# A nanobody against a bacterial SCP2 domain

The surface this nanobody covers, on a bacterial SCP2 domain-containing protein, is a methionine-rich helical patch bordered by a strand and loops that carry acidic residues.

Target sequence: MSLQILTDRITSILGTDSGLDATIKFKTDEGYVFIDSKVVPHTISNLDEDAECTFDVSVKNALKLLEGDLNPMMALMTGKLKIEGDMGVAMTIAKRFGGK

Starting nanobody: QVQLQESGGGLVQAGGSLRLSCTTSGFTSPYYLDSWFRQAPGEEREFVGEISSNGGRTRYADSVKGRFTISRDNAKNTFYLQMNSLKTEDTAVYYCARLDLLLLLSGNEDYLDPWGQGTQVTVSS

This is the structural model for those sequences.
Amino acid sequence: MSLQILTDRITSILGTDSGLDATIKFKTDEGYVFIDSKVVPHTISNLDEDAECTFDVSVKNALKLLEGDLNPMMALMTGKLKIEGDMGVAMTIAKRFGGK
Amino acid sequence: QVQLQESGGGLVQAGGSLRLSCTTSGFTSPYYLDSWFRQAPGEEREFVGEISSNGGRTRYADSVKGRFTISRDNAKNTFYLQMNSLKTEDTAVYYCARLDLLLLLSGNEDYLDPWGQGTQVTVSS
Repeated sequence: MSLQILTDRITSILGTDSGLDATIKFKTDEGYVFIDSKVVPHTISNLDEDAECTFDVSVKNALKLLEGDLNPMMALMTGKLKIEGDMGVAMTIAKRFGGK
Repeated sequence: QVQLQESGGGLVQAGGSLRLSCTTSGFTSPYYLDSWFRQAPGEEREFVGEISSNGGRTRYADSVKGRFTISRDNAKNTFYLQMNSLKTEDTAVYYCARLDLLLLLSGNEDYLDPWGQGTQVTVSS
């Protein structure tokens, strides 16, 4: 089940204390990944909860983004990724993970 | 590309009010924040506040909370800084800027580029 693969991958990347201090949701074609990084250890679930920042993206494209096989700027420009909510949260994520 | 123009600065007595405007033009994606910054002589540029593209979220520097309000009118492609209860330490050149997520993701660390000439606000005692 690719949603579980995505969930596990996000869990691995963020660890128990990422310092993001935000609520984040991936809204995908197979379900949701909700992250509360305001608590330590971070909670991660597949429930559809309200988040400060939501990434609307297929599981396939989310995995490509995380693996470096899809450029996030191009994903936004072509509509493969949509971002809703707090752009300040989105900017923080981009600064931390987007450029390496 | 987007262009931004500040206006509305001037001389005002402490305790007074001013409203600055920033008119935007040109094409942009929906992935941005609009911001106000200020720079006093001999100081580094300081964040004042920001507003989301739809106007639903604002955030302010602690030094201006409760005195300054940012709003926008998307029909006029304009966002505003309402400054109340002005203090002499608010004296600065004020700049508007657009923080562009696509520019940030392109690897350009200057995604907050320097912005026109700004508009001077001078608060006298």

Nothing here is measured in an experiment: structures and binding effects are both computational predictions. Numbering is sequential along each chain, with no antibody scheme, and residues belong to the binder unless identified as the target's.

At the start, the leucines of the binder's CDR3 loop lie across the helices. CDR1 contributes Y31 and L33, both against target M87, while R57 in CDR2 forms a salt bridge with target D86.

## The target's G85 loop and adjoining helix

Trial 1 makes G55N in CDR2, where the glycine has no lasting contact with the target. Predicted affinity improves, and the substitution is kept. N55 rests against target G85, S52 gains a hydrogen bond to the backbone of target M87, and L33 reaches target G88. The added side chain may help seat this whole edge.

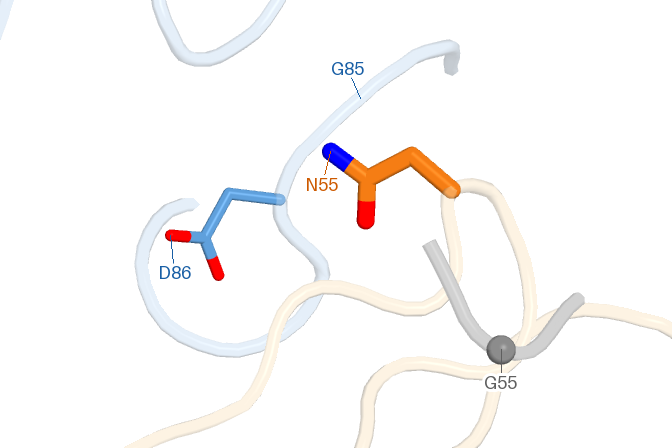
G55N near target G85 and D86, with the old binder laid onto the new pose (old residue gray, new side chain orange, target residues blue). Here and below, any dashes link polar atoms that lie close in one sampled model; a bond that most other predictions lack is treated as absent in the text.

Trial 2, L33F, enlarges a leucine lying against target M87, G88 and M91. The predicted advantage goes to the best design so far, by a wide margin. The variant cannot be placed on the target with confidence, so its contacts are unknown; the ring may be too bulky.

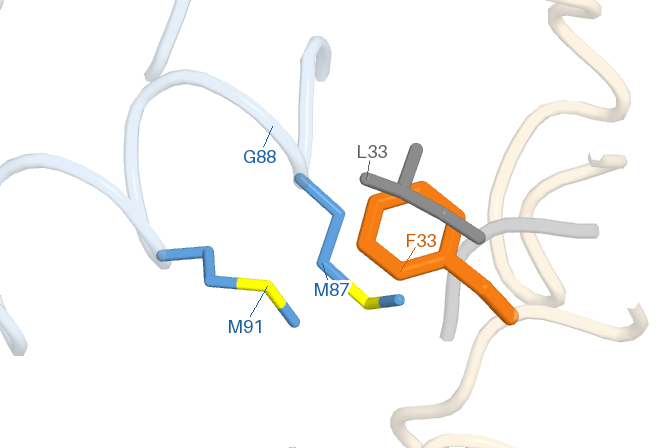
L33F with target M87, G88 and M91.

Trial 3, L104A, shortens a CDR3 leucine that touches target M91 and K95. It is expected to be highly detrimental to binding. Alanine only grazes target M91, which suggests that the leucine supplies useful nonpolar surface.

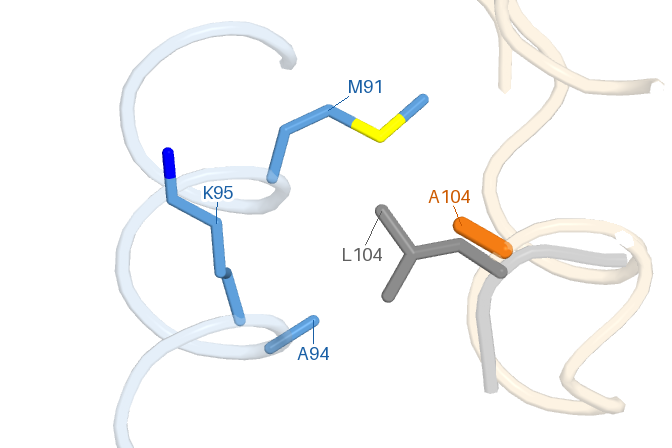
L104A with target M91, A94 and K95.

Trial 4 examines L99E, at a CDR3 leucine touching target M91. Predicted binding is enhanced, and E99 joins N55 in the best design so far. Glutamate keeps the methionine contact and adds a salt bridge to target K95. A negative charge near that lysine probably helps.

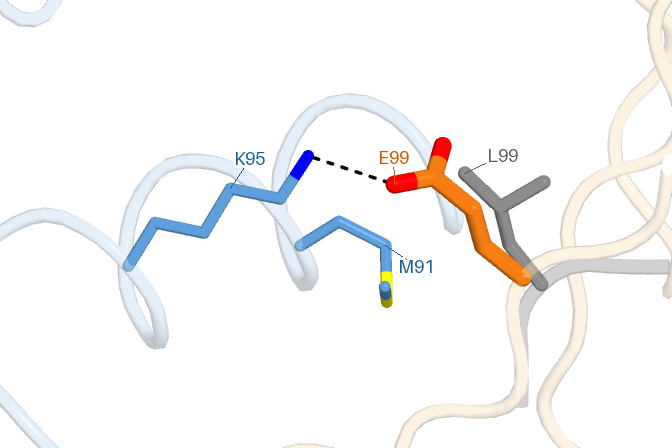
L99E with target M91 and K95.

Trial 5 repeats L104A with E99 present, where the leucine lies against target K95. Predicted affinity is compromised. Alanine again only brushes target M91. Although L101 gains target A90, R57 loses a salt bridge to target E52 and S106 leaves target M73. The new charge apparently cannot replace the leucine's packing.

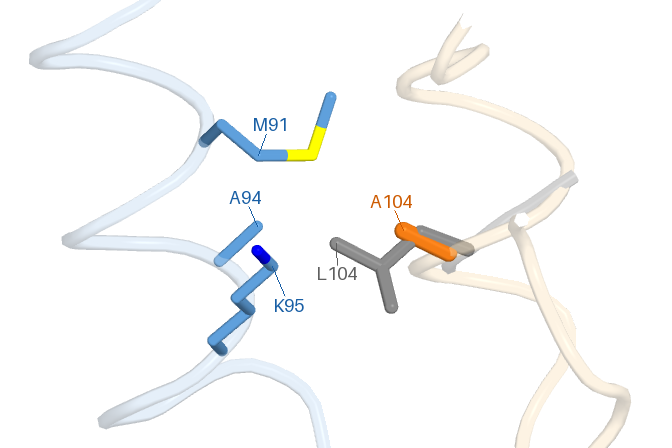
L104A beside target M91, A94 and K95.

## The hydrophobic patch and target K95

Trial 6, Y31F, removes the hydroxyl from a tyrosine nestled against target L76, I83 and M87. The binding prediction strongly favors the best design so far. Phenylalanine retains only target M87. Elsewhere, N54 gains a hydrogen bond to the backbone of target G85, while E50 approaches the like-charged target D86. The hydroxyl may help position the ring, although no hydrogen-bond partner for it is evident.

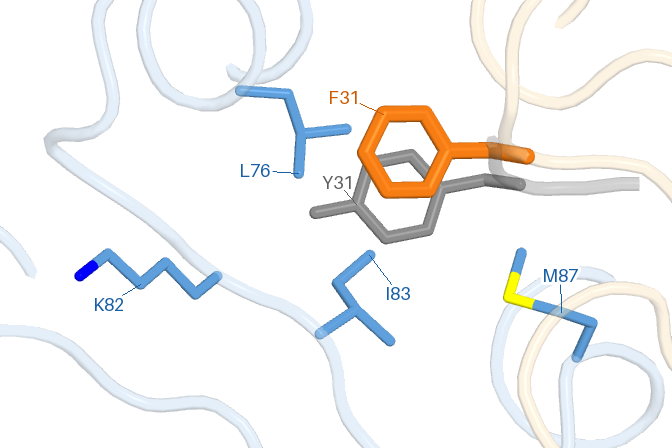
Y31F with target L76, I83 and M87.

Trial 7, L105F, replaces a CDR3 leucine that meets target P72 and M73. It is predicted to be neutral for binding, and leucine stays. The ring keeps those partners and adds target L76 and A94, while N54 meets target E84. There seems to be room here, but wider contact need not bring a benefit.

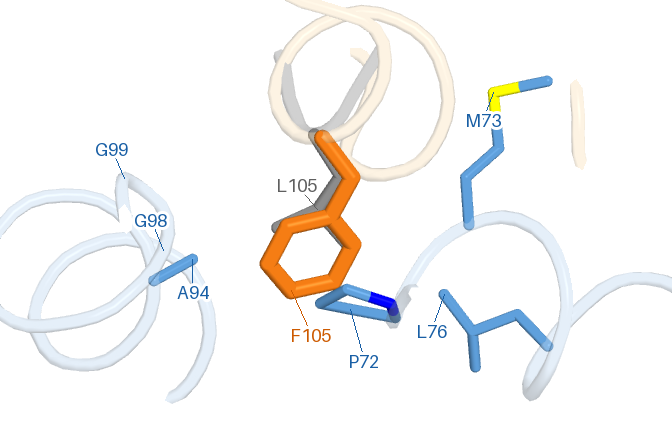
L105F with target P72, M73, L76 and A94.

Trial 8 examines E99D, shortening the glutamate that touches target M91 and pairs with target K95. Predicted binding is essentially unaffected, and glutamate stays. Aspartate keeps the methionine contact without the salt bridge. The earlier gain may therefore reflect general charge attraction more than one precise pairing.

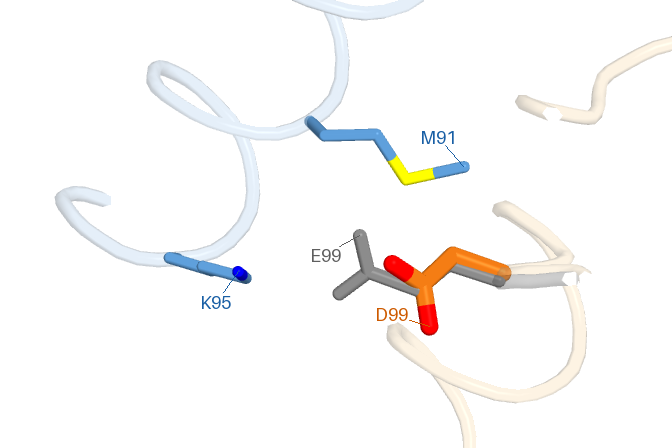
E99D with target M91 and K95.

## CDR2 and the acidic edge

Trial 9 combines N55R/D113A. N55 rests on target G85, while D113 in CDR3 has no stable target contact. Predicted affinity improves, and both substitutions are carried forward. R55 forms a salt bridge with target E84, and A113 remains out of contact. N54 trades its contact with target M87 for a hydrogen bond to the backbone of target G85. R57 also meets that glycine but loses its salt bridge to target E52, and E50 nears target D86. Both substitutions make the binder more positive, which may suit this acidic edge, but their contributions cannot be separated.

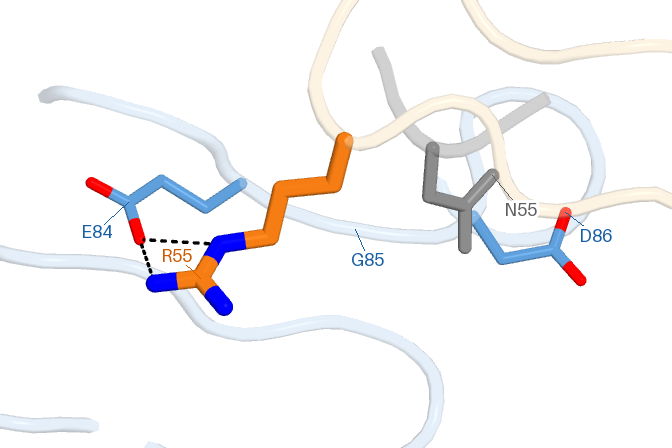
N55R with target E84, G85 and D86.

Trial 10, R59Y, changes a CDR2 arginine with no persistent target contact. The best design so far has the advantage in predicted binding. Tyrosine finds no partner either, and N54 loses its hydrogen bond to target G85. Arginine may act indirectly, through its charge or by supporting the loop.

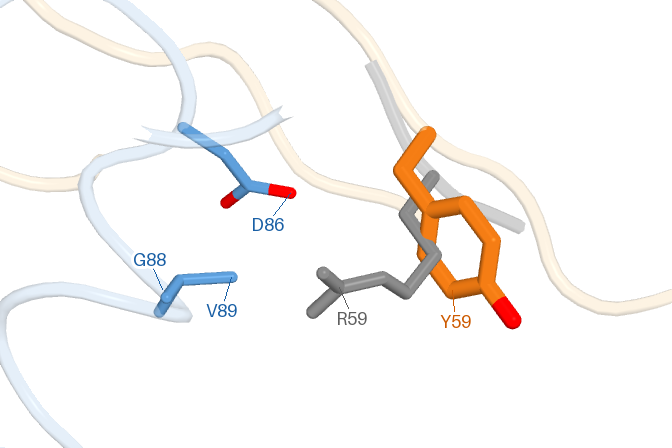
R59Y with target D86, G88 and V89.

## Along the target from E84 to K95

Trial 11, L104Q, puts a polar amide where leucine now covers target M91, A94 and K95. It is predicted to be very damaging to binding. Glutamine touches target M91 and hydrogen-bonds to its backbone, but target K95 loses both its salt bridge with E99 and its contact with Y111. L33 also leaves target G88. The hydrogen bond appears a poor exchange for hydrophobic packing.

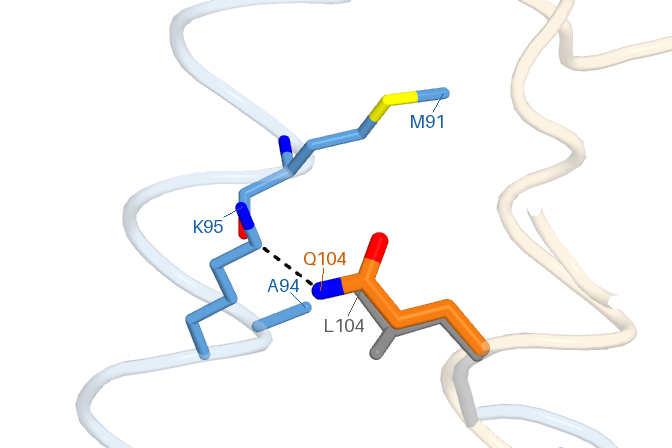
L104Q with target M91, A94 and K95.

Trial 12 examines S52F. This CDR2 serine touches target M87 and hydrogen-bonds to the backbone of target G85 and M87. Predicted binding is sharply diminished. Phenylalanine lies against target G85 and D86, with a backbone-to-backbone bond to target M87, but neither it nor N54 bonds to target G85. L33 and R57 lose target G88 and E52, respectively. A large ring without a hydroxyl probably disrupts this close polar fit.

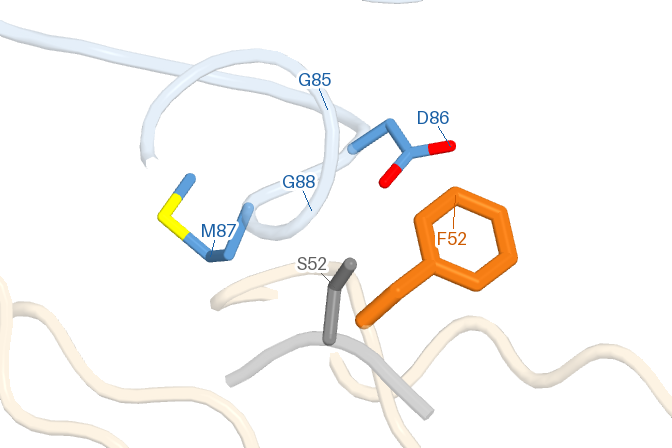
S52F with target G85, D86, M87 and G88.

Trial 13, R55G, removes the arginine paired with target E84. Predicted affinity is severely compromised. Glycine holds no contact, and the bond from N54 to target G85 disappears. This supports a real role for arginine, though losing the salt bridge and loosening the loop could both contribute.

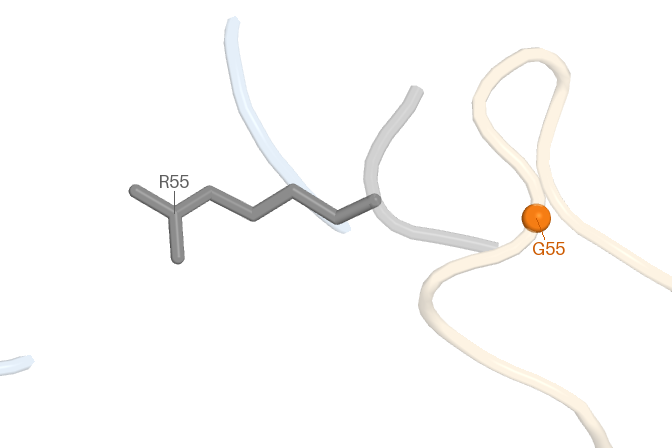
R55G, with the old binder laid onto the new pose and no target residue near enough to draw.

## The CDR2 and CDR3 sides of the interface

Trial 14 combines R57K/L102H. R57 hydrogen-bonds to the backbone of target A51 and lies along target E52, G85 and D86; L102 covers target M73, L76 and M77. Predicted binding heavily favors the best design so far. Lysine keeps target G85 and D86, forming a salt bridge with the latter, but loses target A51 and E52. Histidine retains only target M77. Either loss, the polar anchor or the nonpolar cover, could be responsible, as could both.

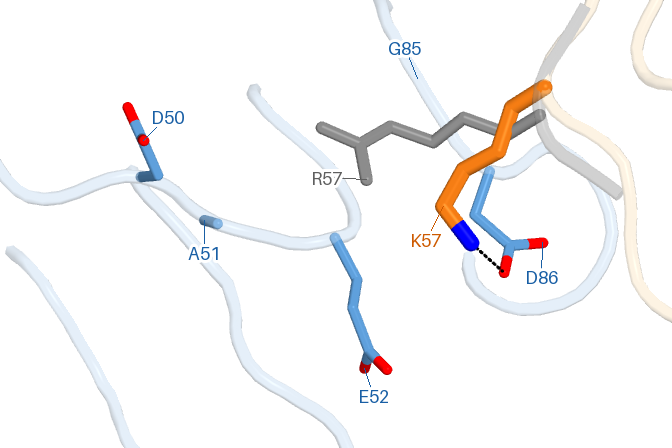
R57K with target A51, E52, G85 and D86.

Trial 15, Y111M, replaces a CDR3 tyrosine leaning on target K95. It is expected to be detrimental to binding. Methionine makes no lasting contact, perhaps because a flexible chain supports the lysine less well than a flat ring does.

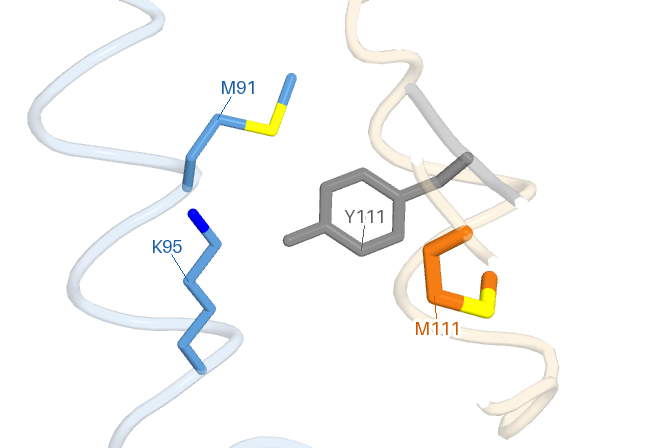
Y111M with target M91 and K95.

Trial 16 examines E50I/Y111N. E50 in CDR2 sits near the like-charged target D86, and Y111 touches target K95. Predicted binding is diminished. Isoleucine only skims target D86, asparagine has no stable contact, and N54 loses its bond to target G85. Losing the ring may outweigh any relief of repulsion, but the effect of E50I alone is unknown.

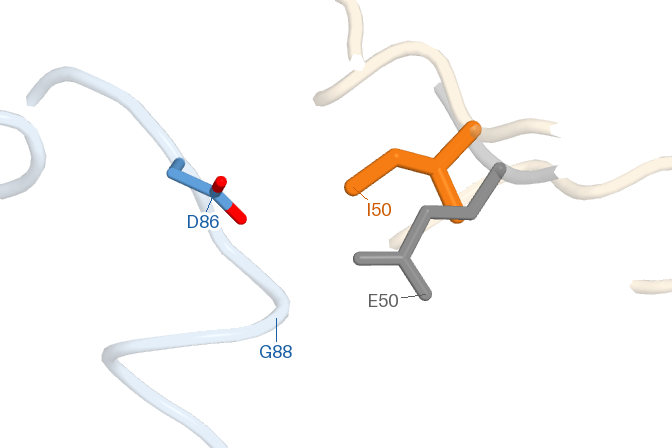
E50I with target D86 and G88.

Trial 17, L104T, returns to the leucine spanning target M91, A94 and K95. Predicted affinity falls. Threonine keeps target M91 and K95 but misses target A94. Like alanine and glutamine, it probably offers too little hydrophobic surface.

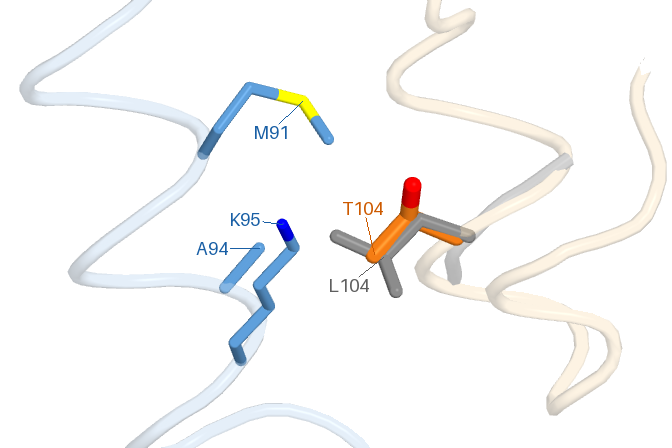
L104T with target M91, A94 and K95.

## Around target M87

Trial 18, R59L, puts a nonpolar residue in place of the arginine that lacks a steady target partner. The predicted binding advantage lies with the best design so far. Leucine also stays out of contact, and the bond from N54 to target G85 is lost, as with tyrosine. Direct contacts at position 59 do not explain this, again suggesting an indirect role.

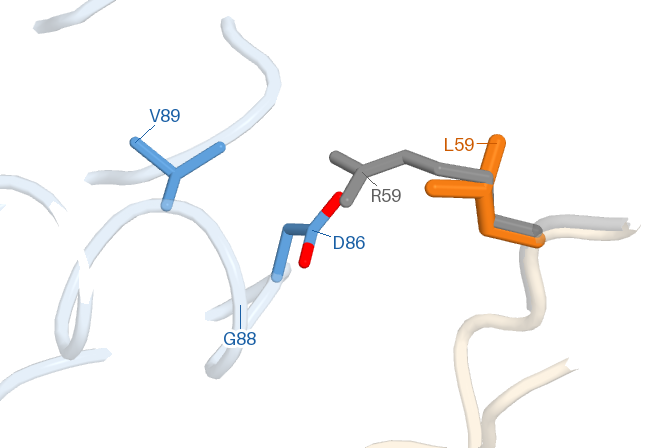
R59L with target D86, G88 and V89.

Trial 19, Y31W, enlarges the ring set against target L76, I83 and M87. It is predicted to be strongly detrimental to binding. Tryptophan keeps target L76 and M87 but loses target I83, and S106 leaves target M73. Together with Y31F, this suggests a site that fits tyrosine's particular shape and polarity.

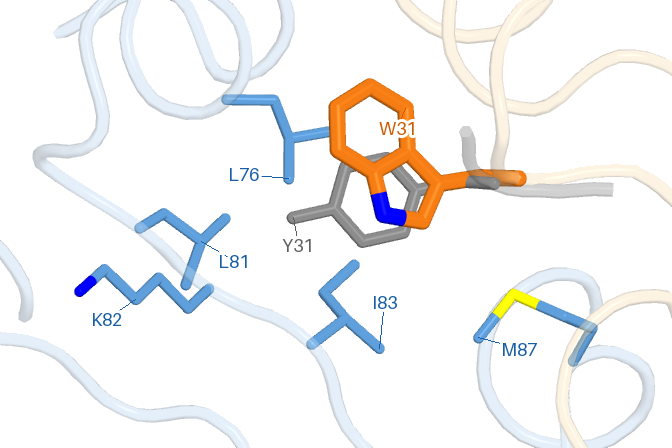
Y31W with target L76, I83 and M87.

## The whole interface

The best design overall carries G55R/L99E/D113A relative to the start. It is predicted to bind far better than the starting nanobody, and its interface is modelled with confidence.

Final nanobody: QVQLQESGGGLVQAGGSLRLSCTTSGFTSPYYLDSWFRQAPGEEREFVGEISSNRGRTRYADSVKGRFTISRDNAKNTFYLQMNSLKTEDTAVYYCAREDLLLLLSGNEDYLAPWGQGTQVTVSS

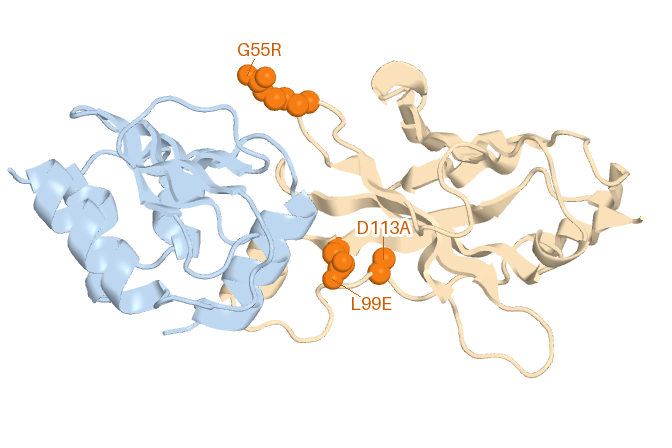
The final complex, with the target pale blue, the binder pale orange and the side chains of G55R/L99E/D113A as orange spheres.

Over the target's helices, the predictions favor a hydrophobic cover, supplied here by Y31, L33, L101, L102, L104 and L105. Among the residues tried, they prefer tyrosine at position 31 and leucine at 33 and 104, while 105 accepts leucine or phenylalanine. Target K95 is best served by either acidic residue at position 99 and a tyrosine at 111.

Along the acidic edge, they favor a small hydrogen-bonding serine at position 52, arginine at 55 facing target E84, and arginine at 59 despite its lack of direct contact. R57 and L102 look worth keeping, although they are changed only together, and A113 has no demonstrated benefit of its own.

The predictions argue against bulky rings at positions 33 and 52, phenylalanine or tryptophan at 31, small or polar residues at 104, and removing positive charge from CDR2.